The target is a globin from an Alphaproteobacteria bacterium, and the binder is a 112-residue nanobody, numbered sequentially along its chain. Every structure and binding verdict here is computed, with no experiment behind it.

Target: MSPEGMVIVSTRLITETLELASQDSEGKESDDLFTLAYDMLYQRHPAFKELFVMDDDGSVRGSMLQTALEYILLYTDDDPTLPQQMRGACYNHQGYGVEVEHFAIFFTIIRDCIASTCGDKWQAPHTQAWDTMLTHFNTLVED

Starting binder: EVQLVESGGGLVQAGGSLRLSCVASGIIISLLTIAWYRQPPGNERDWVATIMFSIKKYADSVKGRFTVSRDNAKNTLYLQMNSLEPEDTATYYCWDDLRQIWGQGTLVTVSS

The site is mostly helical. The target offers a hydrophobic surface that includes L18, F34, L65, L69 and L73, along with polar Q66 and the acids D32, D57, E70 and D77. All swaps are in the binder, and each mutant is compared with its parent, the best design so far.

## Mutant 1

Would L31W/L32W/F53G/R99L help or hurt the interaction?

Prediction: Hurt, badly. In the parent, F53 nestles against target F34, G62, L65, Q66 and L69, and glycine removes that ring entirely. Tryptophan may crowd binder L31's place on target L18 and L69, while R99L gives up a salt bridge to target D77. No reliable pose emerges, and the blame cannot be apportioned.

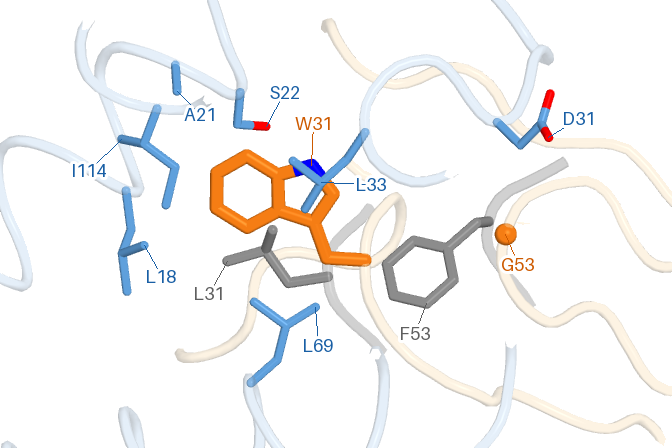
L31W and F53G near target L18, L33 and L69, with old side chains gray, new ones orange and target residues blue. Each close-up shows one of several predicted models, with close polar atoms joined by dashes; the text goes by what most predictions agree on, which may be fewer bonds.

## Mutant 2

Is L32F/M52N/F53P/L98R worth synthesizing for tighter binding?

Prediction: No, it probably binds far worse. Three hydrophobic binder residues go at once: the central F53, M52 from target G62 and S63, and L98 from target E70 and L73. Proline may also distort CDR2, though the modelled complex is too uncertain to show this.

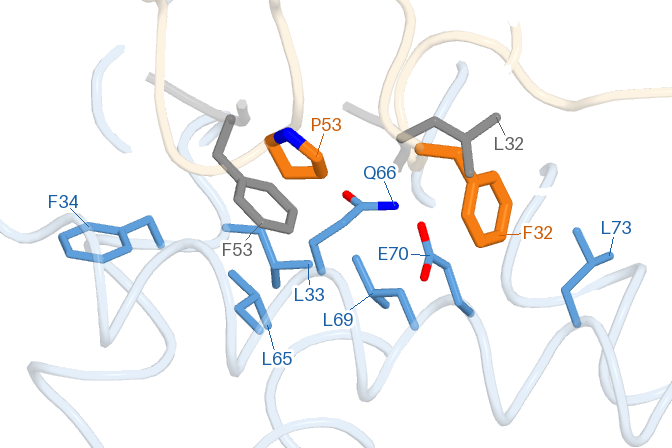
F53P and L32F beside target F34, Q66, L69 and L73.

## Mutant 3

Is F53R/K57M positive, negative or null for affinity?

Prediction: Strongly negative, most likely. Arginine brings a charge to the largely nonpolar patch under binder F53. Methionine cannot reproduce binder K57's salt bridge to target D57 or its hydrogen bond to target S59. Either swap could explain why the nanobody finds no convincing placement.

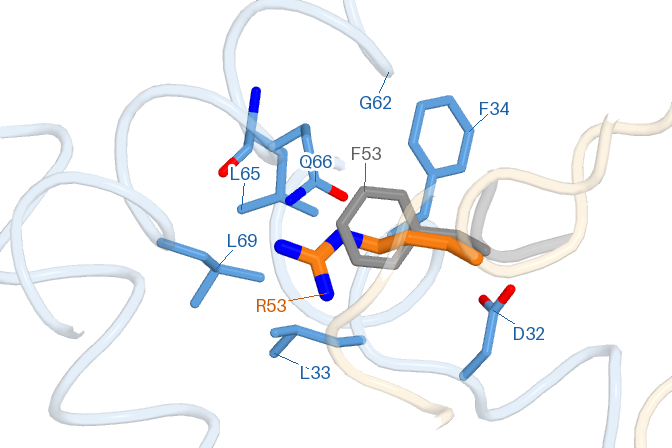
F53R laid onto the parent's pose, among target F34, L65, Q66 and L69.

## Mutant 4

Does T33I/R99K bind more tightly than the parent?

Prediction: No, binding is expected to be weaker. Binder T33 hydrogen-bonds to target Q66 through both backbone and side chain, and isoleucine lacks the hydroxyl. Lysine keeps the charge that binder R99 offers target D77, so T33I is the likelier culprit, although there is no dependable pose to check.

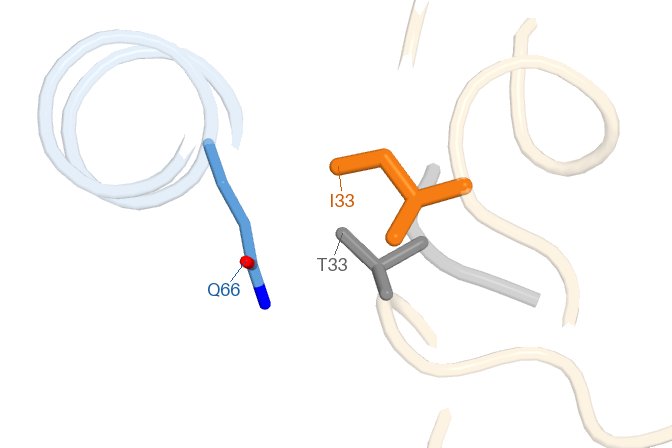
T33I next to target Q66.

## Mutant 5

Would L98Y/R99N help or hurt?

Prediction: Help, greatly. Binder L98 rests on target E70 and L73. Tyrosine keeps both, reaches target L74 and hydrogen-bonds to target D77. Binder N99 loses arginine's salt bridge to that same acid and makes no lasting contact. The ring's longer reach plausibly outweighs the loss, but neither swap is tested alone. Both carry forward in the new parent.

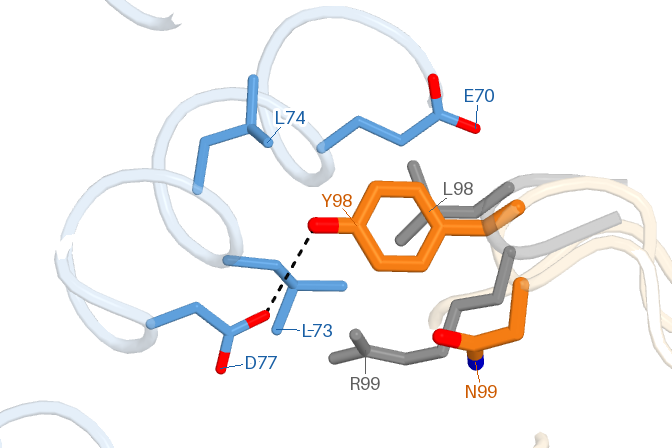
L98Y and R99N with target E70, L73, L74 and D77.

## Mutant 6

If the goal is tighter binding, should we make M52Q/S54R/K57T/Y98F?

Prediction: No, it probably binds much worse. K57T removes the charge paired with target D57, and Y98F the hydroxyl bonded to target D77. Glutamine makes binder position 52 more polar, and arginine adds bulk where binder S54 only grazes target F34. Without a trustworthy pose, all four remain suspects.

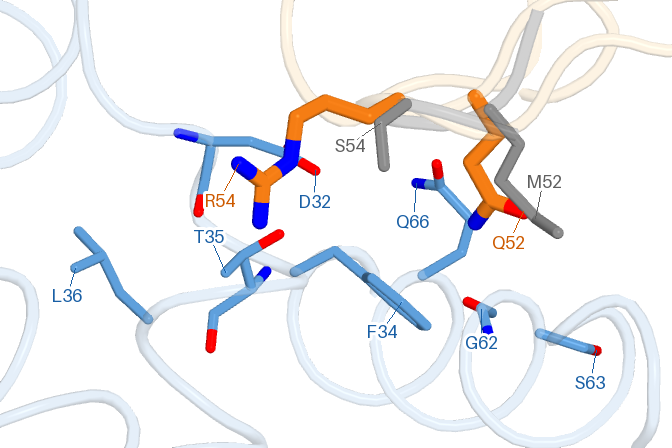
S54R and M52Q overlaid on the parent's pose, near target D32, F34, G62 and S63.

## Mutant 7

How does L31F/F53S/S54G/Y98D rate for affinity: positive, negative or null?

Prediction: Very negative, most likely. The binder loses its rings at both 53 and 98, and no clear binding mode remains. Aspartate at 98 would also face target E70 and D77, where we would expect repulsion.

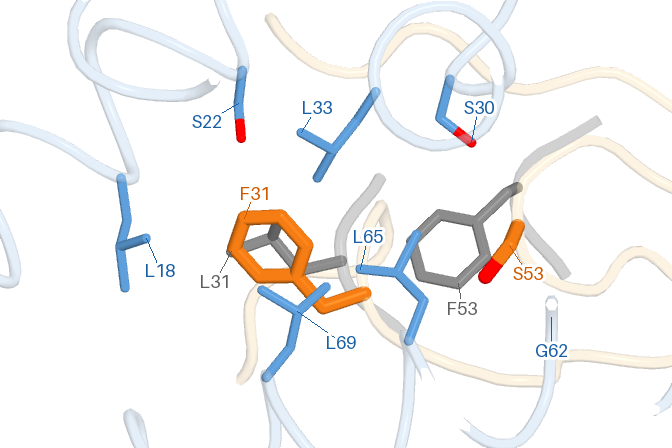
F53S and L31F near target L18, G62, L65 and L69.

## Mutant 8

Does L31K/I55R hold the target more tightly than the parent does?

Prediction: No, modelled binding is far weaker. Binder L31 covers target L18 and L69, and binder I55 lies against target F34 and G58. The mutant cannot be placed with confidence, plausibly because burying charges on these nonpolar patches is costly, even on an acidic target.

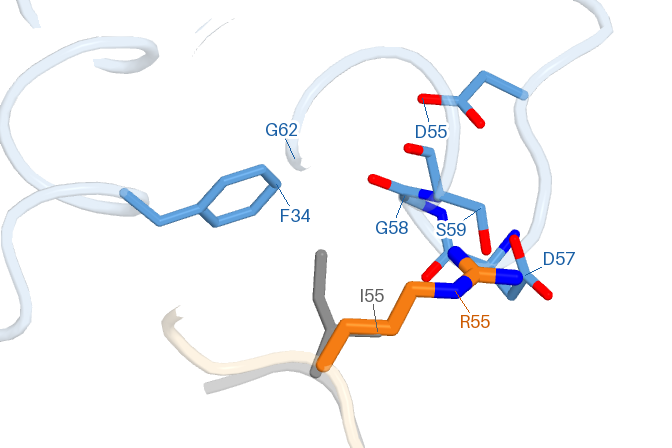
I55R set on the parent's pose, beside target F34, D57 and G58.

## Mutant 9

Would I29L/S30G/D97E/Y98F help or hurt the interaction?

Prediction: Neither, really. Binder positions 29 and 97 make no persistent contact before or after, and S30G loses only a light touch on target S22. Binder F98 gives up the hydrogen bond to target D77 but still covers target E70, L73 and L74, suggesting that the ring matters more than the hydroxyl. The parent stays.

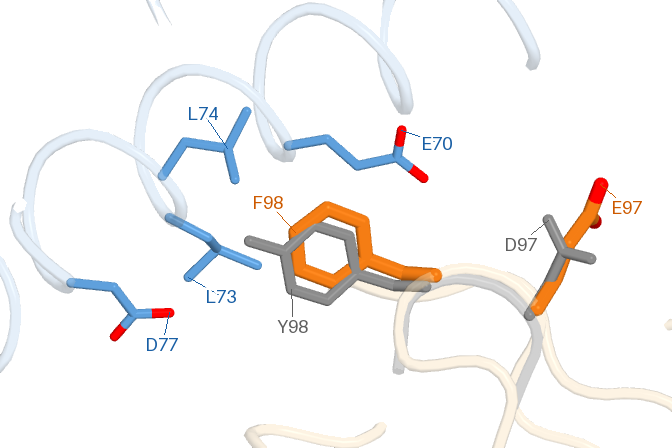
Y98F and D97E with target E70, L73, L74 and D77.

## Mutant 10

Is S30R/L32S/I55V/K57W worth making for higher affinity?

Prediction: No, it is likely to bind far more weakly. Binder S30 and L32 only skim the target, though swapping them could disturb CDR1. Valine shortens the side chain on target F34, and tryptophan cannot form the salt bridge to target D57. The pose is unresolved, as it is with methionine or threonine at binder position 57.

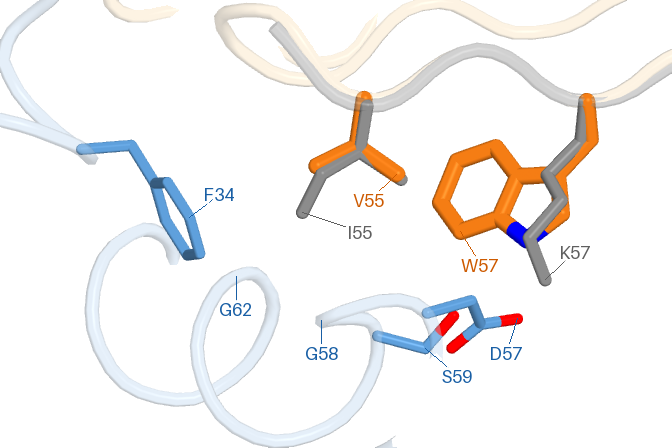
I55V and K57W placed on the parent's pose, near target F34, D57 and S59.

## Mutant 11

Positive, negative or null: what does L32P/S54T/I55T/Y98H do to affinity?

Prediction: Sharply negative, most likely. New hydrogen bonds do appear: binder T54 to the backbone of target D31 and L33, binder T55 to target D32 and the F34 backbone, and binder H98 to target E70 in place of tyrosine's bond to D77.

But the pose shifts. Despite some new packing, binder I28 leaves target L18, and binder L31 loses target L69 and its backbone bond to target Q66. The added polar contacts apparently do not repay the unseating of CDR1.

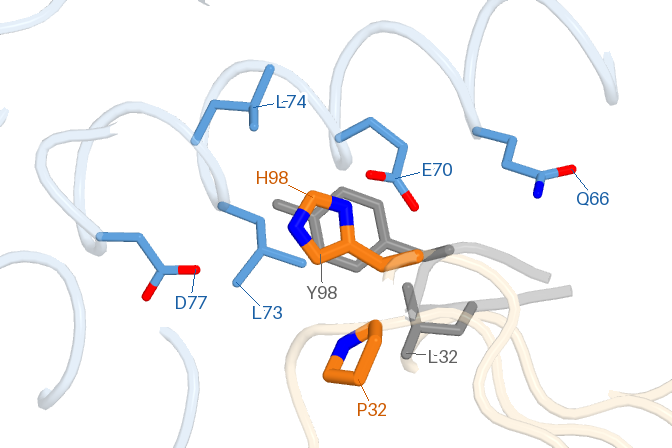
Y98H and L32P beside target Q66, E70, L73 and D77.

## Mutant 12

Is M52I/F53G/K57I/Y98R a tighter binder than the parent?

Prediction: No, computed binding is much weaker. The binder gives up both interface rings and its salt bridge to target D57. Arginine at 98 might seem suited to target E70 and D77, but amid these losses no credible complex forms, so we cannot judge it separately.

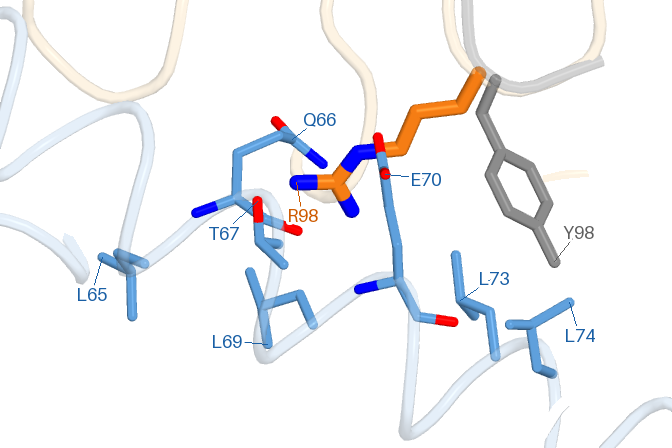
Y98R superimposed on the parent's pose, near target Q66, E70 and L73.

## Mutant 13

Would M52F/I55L help or hurt?

Prediction: Neither, to speak of. Binder L55 keeps isoleucine's contacts with target F34 and G58. Binder F52 stays on target G62 and trades S63 for L65, Q66 and L69. Meanwhile, binder L31 loses target L69, and binder L31 and T33 both lose their backbone bonds to target Q66. Gains in CDR2 seem to cancel losses in CDR1, and neither swap is kept.

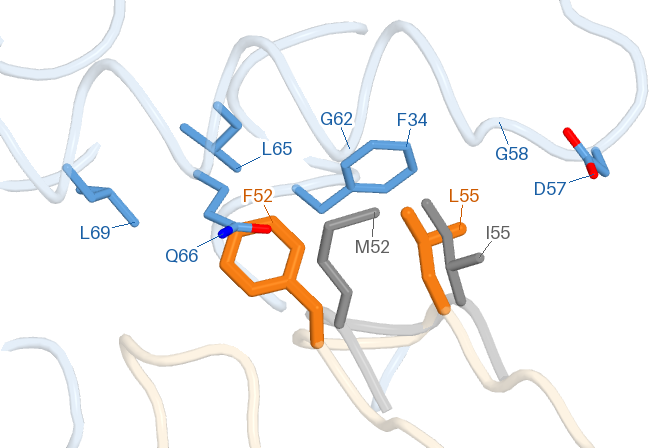
M52F and I55L among target F34, G58, L65, Q66 and L69.

## Mutant 14

Does S30G/L31I/I34M/Y98F merit synthesis if we want tighter binding?

Prediction: Yes, it likely binds better. Binder I31 keeps leucine's packing on target L18 and L69 and its backbone bond to target Q66, and adds target L73. Binder M52 now reaches target Q66 too, although binder D97 sits near the like-charged target E70.

S30G and Y98F also appear in the neutral mutant 9, which points toward L31I. Still, binder M34 could act indirectly despite having no stable target contact, and no swap is isolated. All four pass into the new parent.

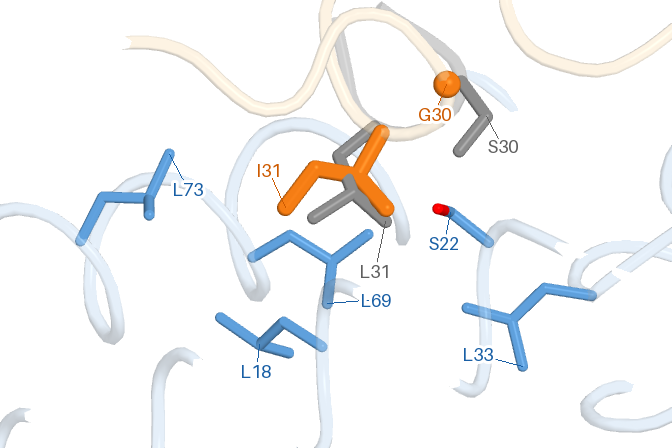
L31I and S30G with target L18, S22, L69 and L73.

## Mutant 15

Should we rate I31L/T33I/F53Y/F98L positive, negative or null for affinity?

Prediction: Heavily negative, most likely. Two swaps restore starting leucines that reach less of the target. T33I again removes the hydroxyl bonded to target Q66, while F53Y adds one on a mostly hydrophobic patch. Since the starting design docks with both leucines, these other two swaps more plausibly explain the lack of a settled pose.

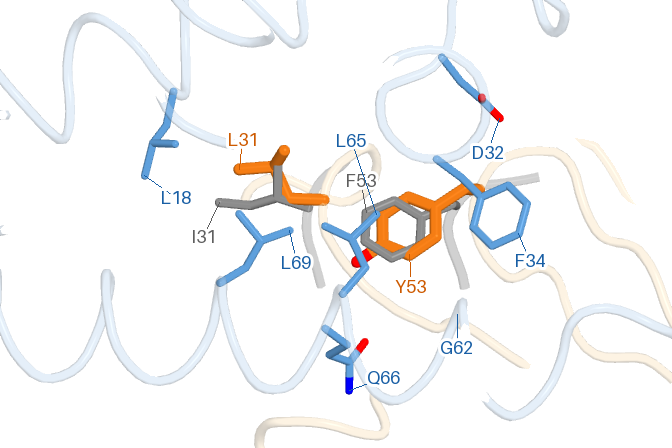
F53Y and I31L near target L18, F34, L65 and L69.

## Mutant 16

Does L32T/F53Y/S54T/F98E bind more tightly than the parent?

Prediction: No, it should bind far more weakly. Glutamate replaces the ring lying on target E70, L73 and L74, probably exchanging packing for repulsion. Tyrosine may again fit poorly at binder position 53, and S54T could disturb the parent's hydrogen bond to target D32. The placement is too doubtful to confirm any of this.

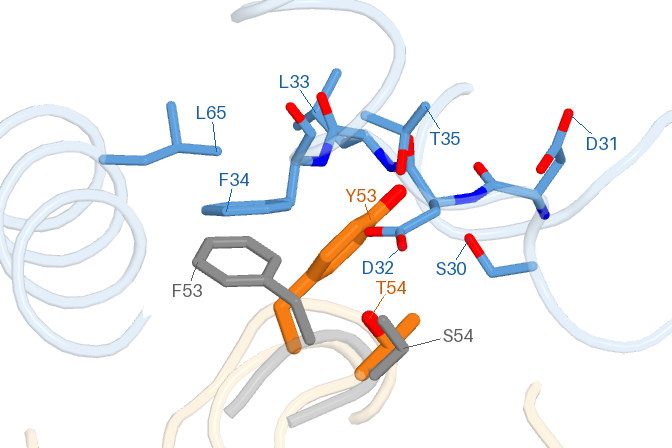
F53Y and S54T laid over the parent's pose, beside target D32, F34 and L65.

## What does this target want?

The best design is mutant 14, which carries S30G/L31I/I34M/L98F/R99N relative to the start and is predicted to bind far better, with a confidently modelled interface.

Final binder: EVQLVESGGGLVQAGGSLRLSCVASGIIIGILTMAWYRQPPGNERDWVATIMFSIKKYADSVKGRFTVSRDNAKNTLYLQMNSLEPEDTATYYCWDDFNQIWGQGTLVTVSS

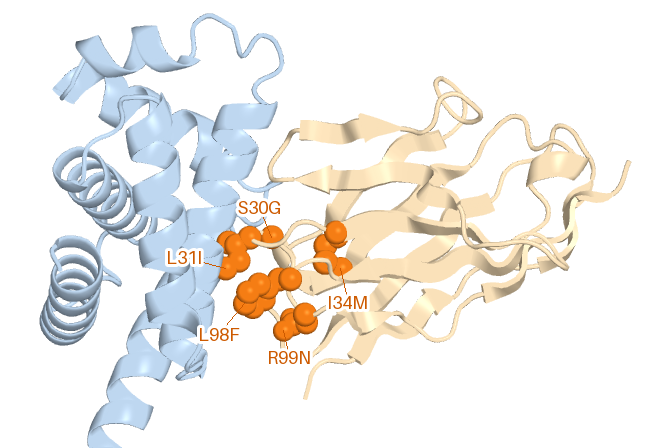
The whole final complex, with the target pale blue, the binder pale orange and side chains that differ from the start as orange spheres.

The predictions favor hydrophobic packing from all three binder loops. In CDR1, that means aliphatic I28 on target L18 and E19, and I31 on target L18, L69 and L73. In CDR2, it means F53 on the patch around target F34 and L65, flanked by nonpolar side chains at 52 and 55. In CDR3, it means phenylalanine or tyrosine at 98, reaching target L73 and L74.

They also favor keeping binder T33 for its hydrogen bonds to target Q66, and binder K57 for its salt bridge to target D57. The binder's S30 and R99 side chains appear dispensable.

They argue against replacing binder F53, putting charges at binder positions 31, 55 or 98, and gaining contacts at the expense of CDR1's hold on target Q66. Because every mutant combines swaps, each of these preferences remains an inference.